Substitutions in a nanobody designed against a molybdopterin synthase sulfur carrier subunit

Target, the molybdopterin synthase sulfur carrier subunit from Actinomycetota: MSEADGAAKVVFFGAAADRAGVREEKVPVRPDETLGDLWETLSERHPELLPLRATLVFAVNNEYAGPEAPVRDGDEVAVLPPVSGG

Starting nanobody, numbered sequentially along the chain: EVQLVESGGGLVRAGGSLRLSCAASLRTSDIYIGFMGWFRQDPGKEREFVAAIGWSRGSPSYPDSVKGRFTISKDNARNAVYLQMNNLKPEDTAVYYCAVLGWYRPTGELFNYWGQGTQVTVSS

Here is the predicted structure of the unmutated complex.
Amino acid sequence: MSEADGAAKVVFFGAAADRAGVREEKVPVRPDETLGDLWETLSERHPELLPLRATLVFAVNNEYAGPEAPVRDGDEVAVLPPVSGG
Amino acid sequence: EVQLVESGGGLVRAGGSLRLSCAASLRTSDIYIGFMGWFRQDPGKEREFVAAIGWSRGSPSYPDSVKGRFTISKDNARNAVYLQMNNLKPEDTAVYYCAVLGWYRPTGELFNYWGQGTQVTVSS
Repeated sequence: MSEADGAAKVVFFGAAADRAGVREEKVPVRPDETLGDLWETLSERHPELLPLRATLVFAVNNEYAGPEAPVRDGDEVAVLPPVSGG
Repeated sequence: EVQLVESGGGLVRAGGSLRLSCAASLRTSDIYIGFMGWFRQDPGKEREFVAAIGWSRGSPSYPDSVKGRFTISKDNARNAVYLQMNNLKPEDTAVYYCAVLGWYRPTGELFNYWGQGTQVTVSS
């Protein structure tokens, strides 16, 4: 069964990188992968992101995205911590 | 928009067991549940992750401190999550909070919605 035939590059910033212990990684994606699916995968790999989860936002190819956004081969997914004012 | 109803806390002797329950009511279709789970907090300390279960694939996650002793499960029909806590130790004493770890679909914002908490006290 070859459901995953591509990979996305996941880049972690700030506190997300600190908790993940890595600044970036490649994650296999299926043809119908969504950001919600990808987040479940990331949470399995990096369970220490769950406590700060509500402070994070995600971007796919530099556009903020929700859980139903597609994630395709070659996409870049940014995991962004909150930005303090100023 | 999300109402959490918790039960199952209480006083138990070391070595004993408790089962926590939490049911979520979603009043809108704008909320995507990514995970449901449990966190706990001692007075004067930060809230500690205890368990979470993915709502799509049902993948559980636990820190080492509870792995092998606690089991999270879900019931999709009831929008409910359960935490079976076995071999309880005095160190497990805390307020346990049910959580929905969700997304707001229209904006893509992540949010955590918390229950009111239930006290678990483990006596030696």

All structures and binding outcomes here come from computation, and none from measurement.

Round 1. Glutamine goes in place of the binder's Leu110, a CDR3 residue that packs against the target's Arg53 and Phe58. With this substitution, the predicted association with the target seems to hold, and the starting design stays. Glutamine keeps those contacts, reaches Ala54, and hydrogen-bonds to Arg53 and to the backbone of Arg53 and Leu56. The site appears to accept a polar group, though the new bonds may only repay the cost of taking it out of water.

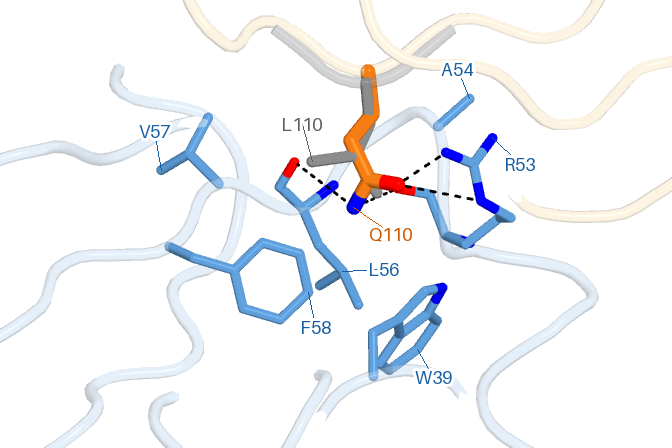
Glutamine in place of Leu110 near the target's Arg53, Ala54, Leu56 and Phe58, with the old side chain gray, the new one orange and target residues blue. Here and below, any dashes link polar atoms that lie close in one sampled model; the text counts only contacts that most of the models share.

Round 2. Leucine goes in place of Tyr32 in CDR1, and methionine in place of Trp103 in CDR3. The tyrosine rests on the target's Pro67, while the tryptophan lies against its Leu35, Trp39, Phe58, Gly66 and Pro67. Relative to the best design so far, the pair is predicted to bind far worse and is dropped. No reliable bound arrangement emerges. Losing flat aromatic surfaces on this largely nonpolar patch is a plausible cause, but the substitutions cannot be judged separately.

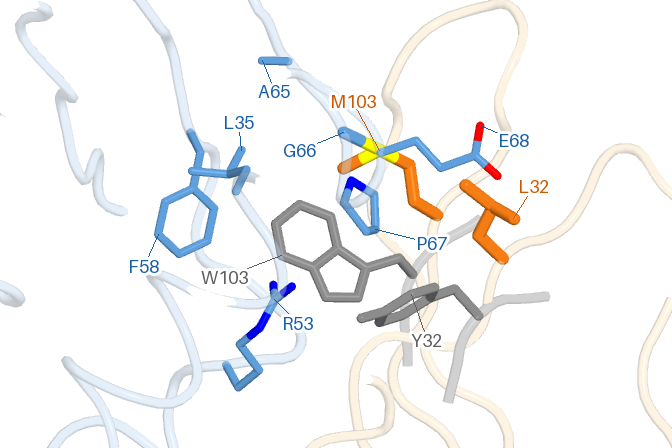
Leucine in place of Tyr32 and methionine in place of Trp103, with the target's Leu35, Phe58, Gly66 and Pro67.

Round 3. Methionine in place of Trp103 now comes with tyrosine in place of Phe35, a CDR1 residue touching the target's Trp39, Glu40, Ser43 and Leu50. Applied to the best design so far, the pair strongly disfavors modelled binding and is discarded. The complex is again too uncertain to describe. The methionine shared with round 2 casts suspicion on the loss of tryptophan, although tyrosine's added hydroxyl could also be costly.

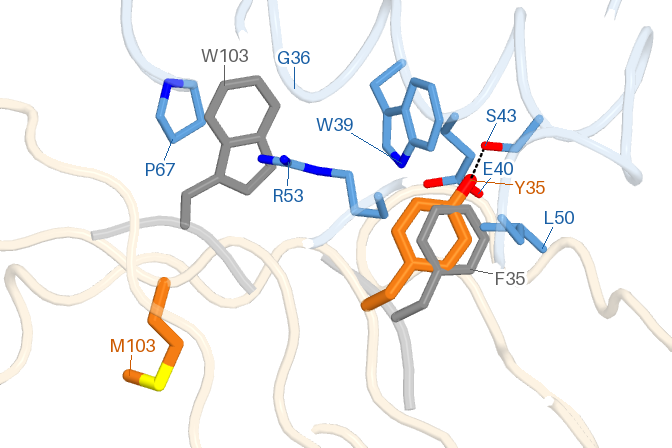
Tyrosine in place of Phe35 and methionine in place of Trp103, with the target's Trp39, Glu40, Leu50 and Pro67.

Round 4. Leucine goes in place of Phe35, which lies against the target's Trp39 and nearby helical residues, and threonine in place of Leu110, on its Arg53 and Phe58. With both, the predicted association seems to improve, and they are carried forward.

The new leucine touches only Trp39. Threonine packs against Arg53, Ala54 and Phe58 and hydrogen-bonds to the backbone of Arg53, Ala54 and Leu56. The binder's Trp103 gains contact with Arg53, while its Leu101 loses packing there and its Phe111 and Asn112 lose hydrogen bonds. A short polar side chain may suit this stretch of backbone, but glutamine bonded here without benefit, and neither substitution can take the credit alone.

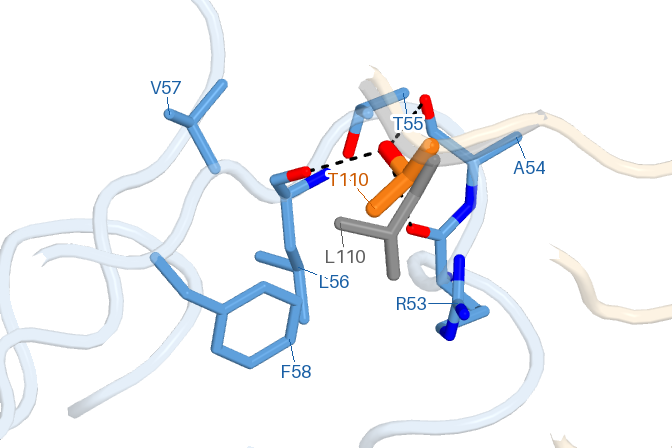
Threonine in place of Leu110, with the target's Arg53, Ala54, Leu56 and Phe58.

Round 5. Threonine goes in place of Pro60 in CDR2, which only grazes the target's Glu44. Relative to the best design so far, the variant probably binds better according to the prediction, and it is kept. Threonine is just as peripheral, but the binder's Ser59 now packs against the target's Glu40, and its Asn112 leaves the target's Ala54. Direct contacts do not explain the gain; removing proline's ring may let the loop settle differently.

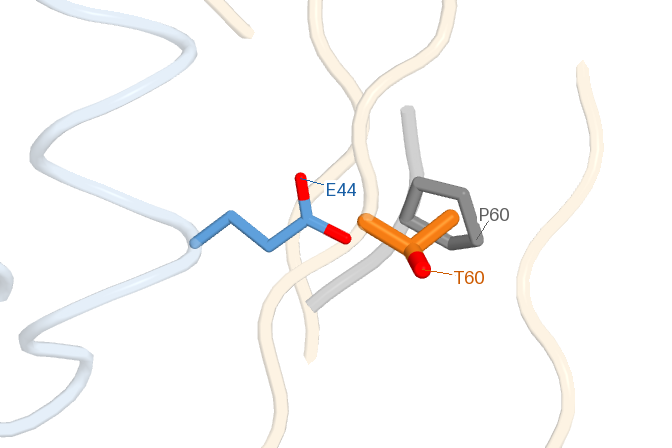
Threonine in place of Pro60, beside the target's Glu44.

Round 6. Alanine goes in place of Tyr32, which at this stage covers the target's Gly36, Pro67 and Glu68. Applied to the best design so far, it heavily disfavors computed binding and is not retained. The model finds no dependable placement for the binder. Aromatic rings stack well on proline, and a methyl group probably cannot replace that surface.

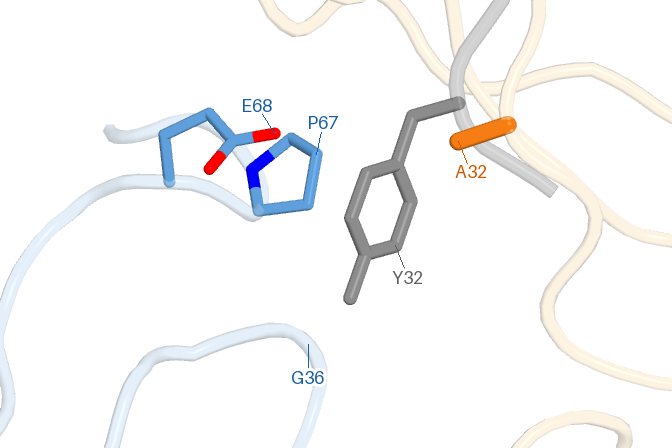
Alanine in place of Tyr32, with the target's Gly36, Pro67 and Glu68.

Round 7. Serine goes in place of the same Tyr32, over the target's Gly36, Pro67 and Glu68. With serine, the predicted association seems to deteriorate sharply, so tyrosine stays. The bound position is again unresolved. Serine offers a hydroxyl without the ring or its reach, which suggests, as alanine does, that the large side chain matters.

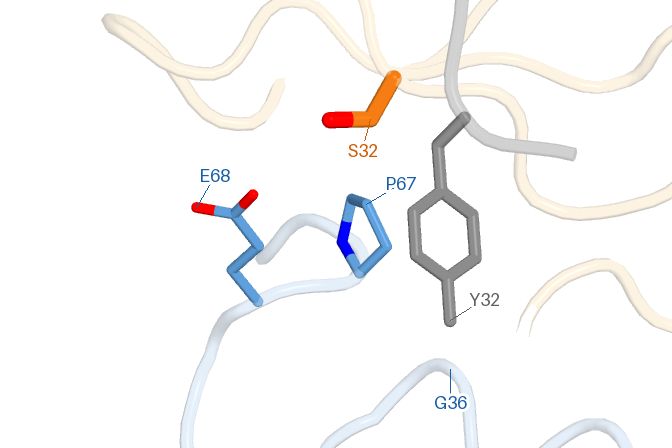
Serine in place of Tyr32, with the target's Gly36, Pro67 and Glu68.

Round 8. Glutamine goes in place of Gly102 in CDR3, whose backbone hydrogen-bonds to the target's Arg53. Relative to the best design so far, this variant is expected to bind much worse and is set aside. It yields no trustworthy complex. Glutamine could in principle make the same backbone bond, so the likelier problem is lack of room, or a loop shape that only glycine adopts easily.

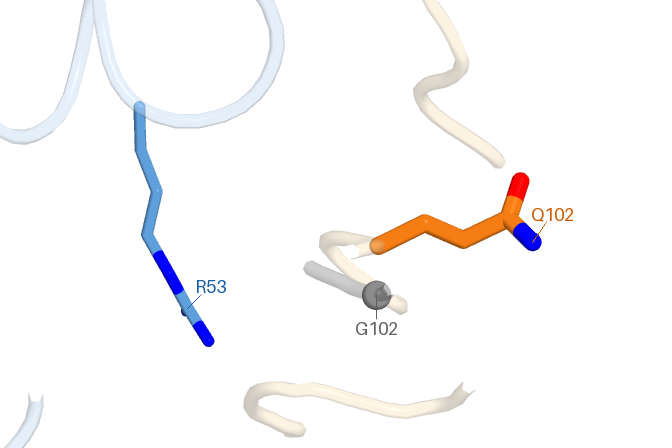
Glutamine in place of Gly102, beside the target's Arg53.

Round 9. In CDR2, leucine goes in place of Ser56 and asparagine in place of Thr60. The serine hydrogen-bonds to the target's Asp37 and, through its own backbone, to Glu40; the threonine just brushes Glu44. Applied to the best design so far, the pair greatly disfavors predicted binding and is dropped.

Leucine keeps the backbone bond but loses the one to Asp37, and asparagine stays peripheral. The binder's Ser59 loses its packing on Glu40, while its Leu35 and Asn112 regain the target's Trp39 and Ala54, respectively. Replacing a hydroxyl with hydrocarbon beside a carboxylate is a likely cost, though asparagine may contribute.

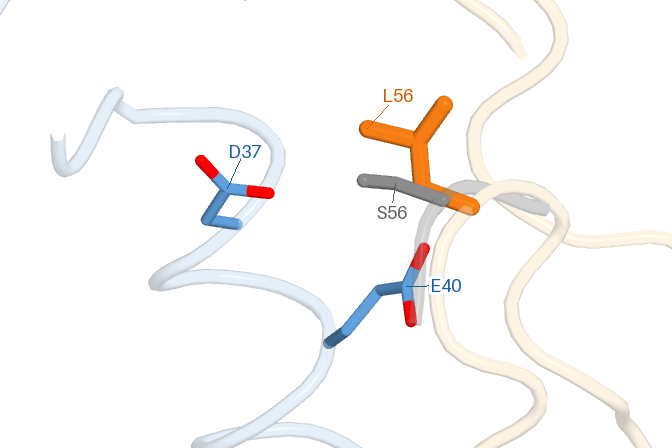
Leucine in place of Ser56, with the target's Asp37 and Glu40.

Round 10. Serine goes in place of Phe111, a CDR3 residue in faint contact with the target's Arg53 and Ala54. With serine, the modelled association seems to hold, and the best design so far is unchanged. Serine only skims Arg53, to which the binder's Asn112 gains a hydrogen bond. The ring appears dispensable in this variant, perhaps because the neighbor's bond compensates.

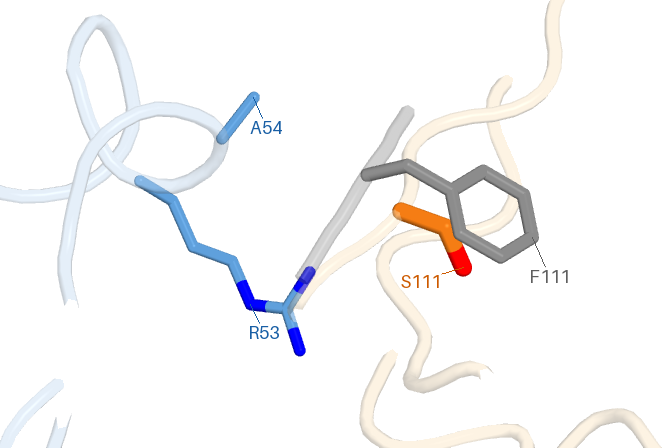
Serine in place of Phe111, with the target's Arg53 and Ala54.

Round 11. Isoleucine goes in place of Gly54 in CDR2, at the edge of the target's Glu40, and tyrosine in place of Gly102, the backbone partner of its Arg53. Relative to the best design so far, the pair probably binds far worse in the model and is discarded. No clear binding geometry is found. Crowding at position 102 would fit round 8 and might suffice, leaving the effect of isoleucine unknown.

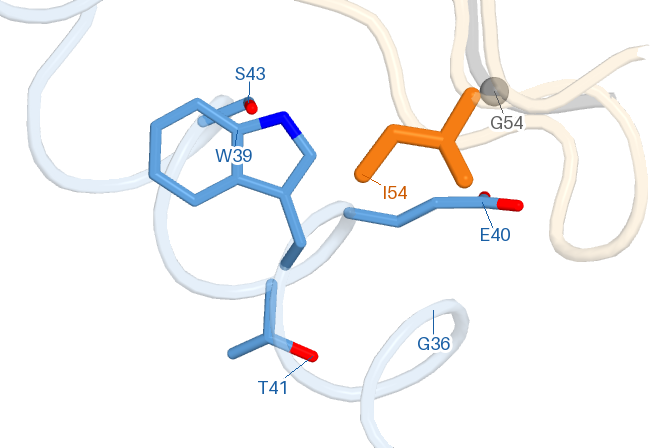
Isoleucine in place of Gly54, laid onto the earlier design's pose, with the target's Trp39, Glu40 and Ser43.

Round 12. Proline goes in place of Thr110, which bonds to the target's backbone at Arg53, Ala54 and Leu56, and tyrosine in place of Phe111, which grazes Arg53 and Ala54. Applied to the best design so far, the pair disfavors computed binding and is not kept.

Proline packs against Ala54 and Val57 without threonine's hydrogen bonds, and tyrosine makes no lasting contact. The binder's Leu101 loses its backbone bond to Arg53, although its Leu35 and Asn112 recover their packing. Proline cannot donate a hydrogen bond and may distort the loop, but tyrosine's share is unresolved.

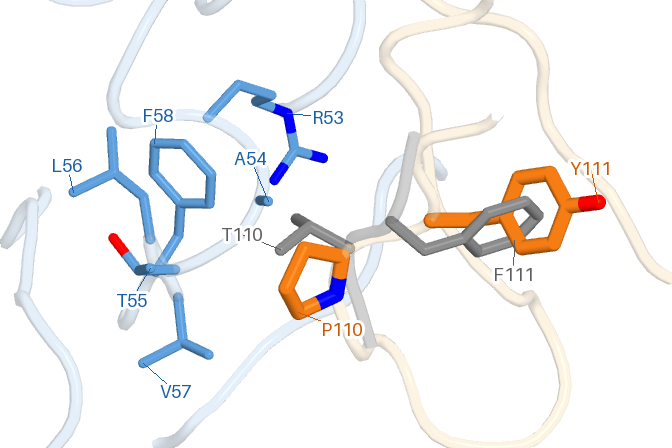
Proline in place of Thr110 and tyrosine in place of Phe111, with the target's Arg53, Ala54, Leu56 and Val57.

Round 13. In CDR3, phenylalanine goes in place of Trp103 and tyrosine in place of Arg105. The tryptophan sits among the target's Trp39, Arg53, Phe58 and Pro67, and the arginine forms a salt bridge with its Glu68. With both substitutions, the predicted association seems to deteriorate severely, and both are dropped. The binder has no well-defined position. A smaller ring may underfill the patch, and tyrosine removes a complementary charge; either could be responsible.

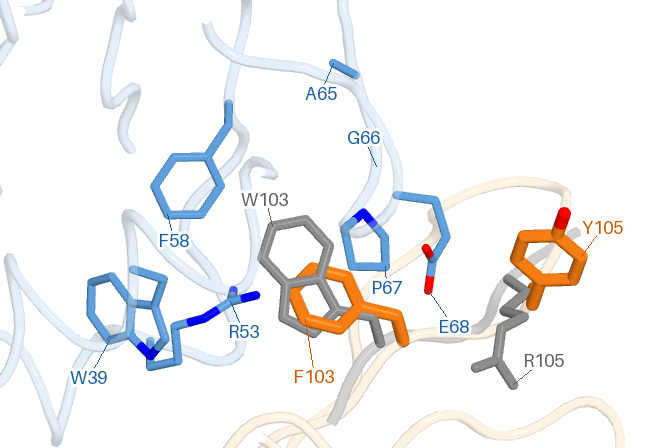
Phenylalanine in place of Trp103 and tyrosine in place of Arg105, with the target's Trp39, Phe58, Pro67 and Glu68.

Round 14. Alanine goes in place of Phe111, on the fringe of the target's Arg53 and Ala54. Relative to the best design so far, it is expected to bind worse, so phenylalanine stays. Alanine has no persistent target contact, while the binder's Leu35 and Asn112 pick up the target's Trp39 and Ala54. Since serine is tolerated, small size alone cannot be the cause. The Asn112 hydrogen bond seen with serine does not appear, but the contacts offer no firm explanation.

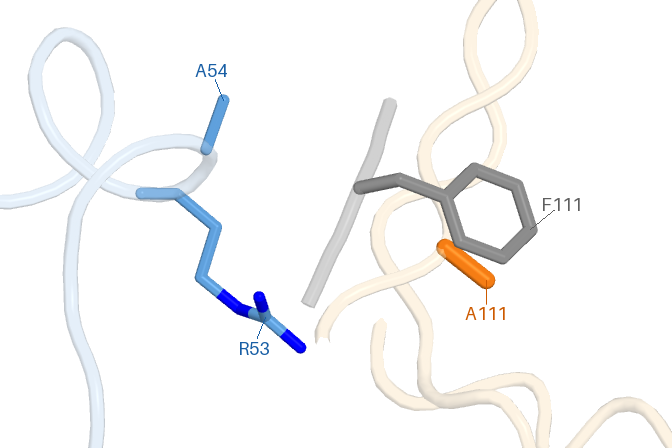
Alanine in place of Phe111, with the target's Arg53 and Ala54.

Round 15. Proline goes in place of Tyr32, on the target's Gly36, Pro67 and Glu68, and arginine in place of Gly108, a CDR3 residue that scarcely meets its Gly66. Applied to the best design so far, the pair strongly disfavors modelled binding and is set aside. No credible complex results. Rounds 6 and 7 suggest that losing tyrosine is enough, so little can be inferred about arginine.

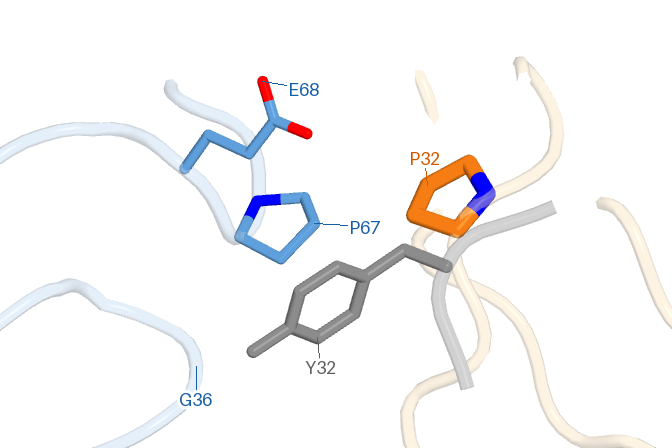
Proline in place of Tyr32, with the target's Gly36, Pro67 and Glu68.

Round 16. Glutamate goes in place of Leu101 in CDR3, which packs against the target's Arg53 and bonds to it through the binder's backbone. With glutamate, the predicted association seems to deteriorate greatly, and leucine stays.

Glutamate still packs against Arg53, forms a salt bridge with it and hydrogen-bonds to the target's Trp39, but the backbone bond disappears. The binder's Phe49, Trp55 and Ser61 also lose their respective contacts with the target's Pro51, Glu40 and Ser43. Accommodating the charge may shift the whole binder, at a cost the salt bridge cannot repay.

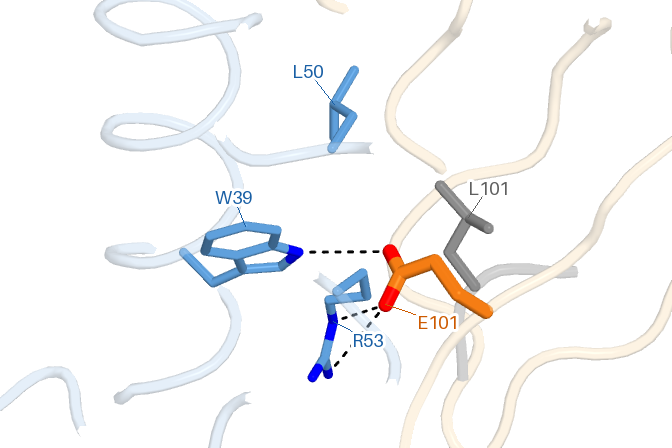
Glutamate in place of Leu101, with the target's Trp39, Leu50 and Arg53.

Round 17. Arginine goes in place of Ser59 in CDR2, which lies against the target's Glu40 and Glu44. Relative to the best design so far, it is predicted to bind better and is carried forward. Arginine packs along Glu40, Thr41 and Glu44, forms a salt bridge with Glu44, and hydrogen-bonds to Thr41 and, through its backbone, to Glu40. The binder's Arg57 also gains packing on Glu40. A long, positive side chain likely suits this acidic helix face.

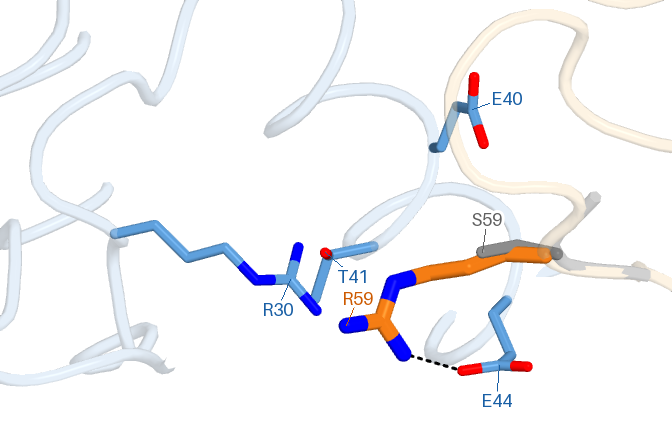
Arginine in place of Ser59, with the target's Glu40, Thr41 and Glu44.

The best design overall comes from round 17. It carries leucine in place of Phe35, arginine in place of Ser59, threonine in place of Pro60 and threonine in place of Leu110. Its interface is modelled with confidence, and it is predicted to bind far better than the starting design.

Final nanobody: EVQLVESGGGLVRAGGSLRLSCAASLRTSDIYIGLMGWFRQDPGKEREFVAAIGWSRGRTSYPDSVKGRFTISKDNARNAVYLQMNNLKPEDTAVYYCAVLGWYRPTGETFNYWGQGTQVTVSS

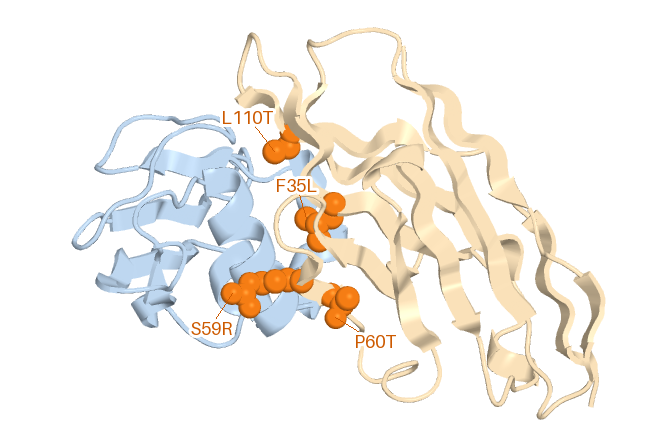
The whole final complex, with the target pale blue, the binder pale orange and the side chains that differ from the start as orange spheres.

Against this target, the predictions favor large aromatic side chains on the patch around its Trp39, Phe58 and Pro67. The evidence is direct for the binder's Tyr32 and weaker for its Trp103, which is never changed alone. The framework's Phe49, never varied, covers the target's Pro47, Leu50 and Pro51.

Toward the target's acidic Glu33, Asp37, Glu40 and Glu44, they favor hydrogen-bond donors and positive charge from CDR2, supplied by Ser56, Arg57 and Arg59, with the clearest support for Arg59. Threonine is preferred to proline at binder position 60, and the binder's Arg105 pairs with the target's Glu68.

Around the target's Arg53, they favor backbone bonds from the binder's Leu101 and Gly102, with a compact polar residue at position 110, although threonine's gain is shared with leucine at position 35. The predictions argue against shrinking Tyr32, enlarging Gly102, or putting glutamate at 101 or alanine at 111, and more tentatively against leucine at 56 and proline at 110. A new salt bridge appears to help when the surrounding contacts survive it.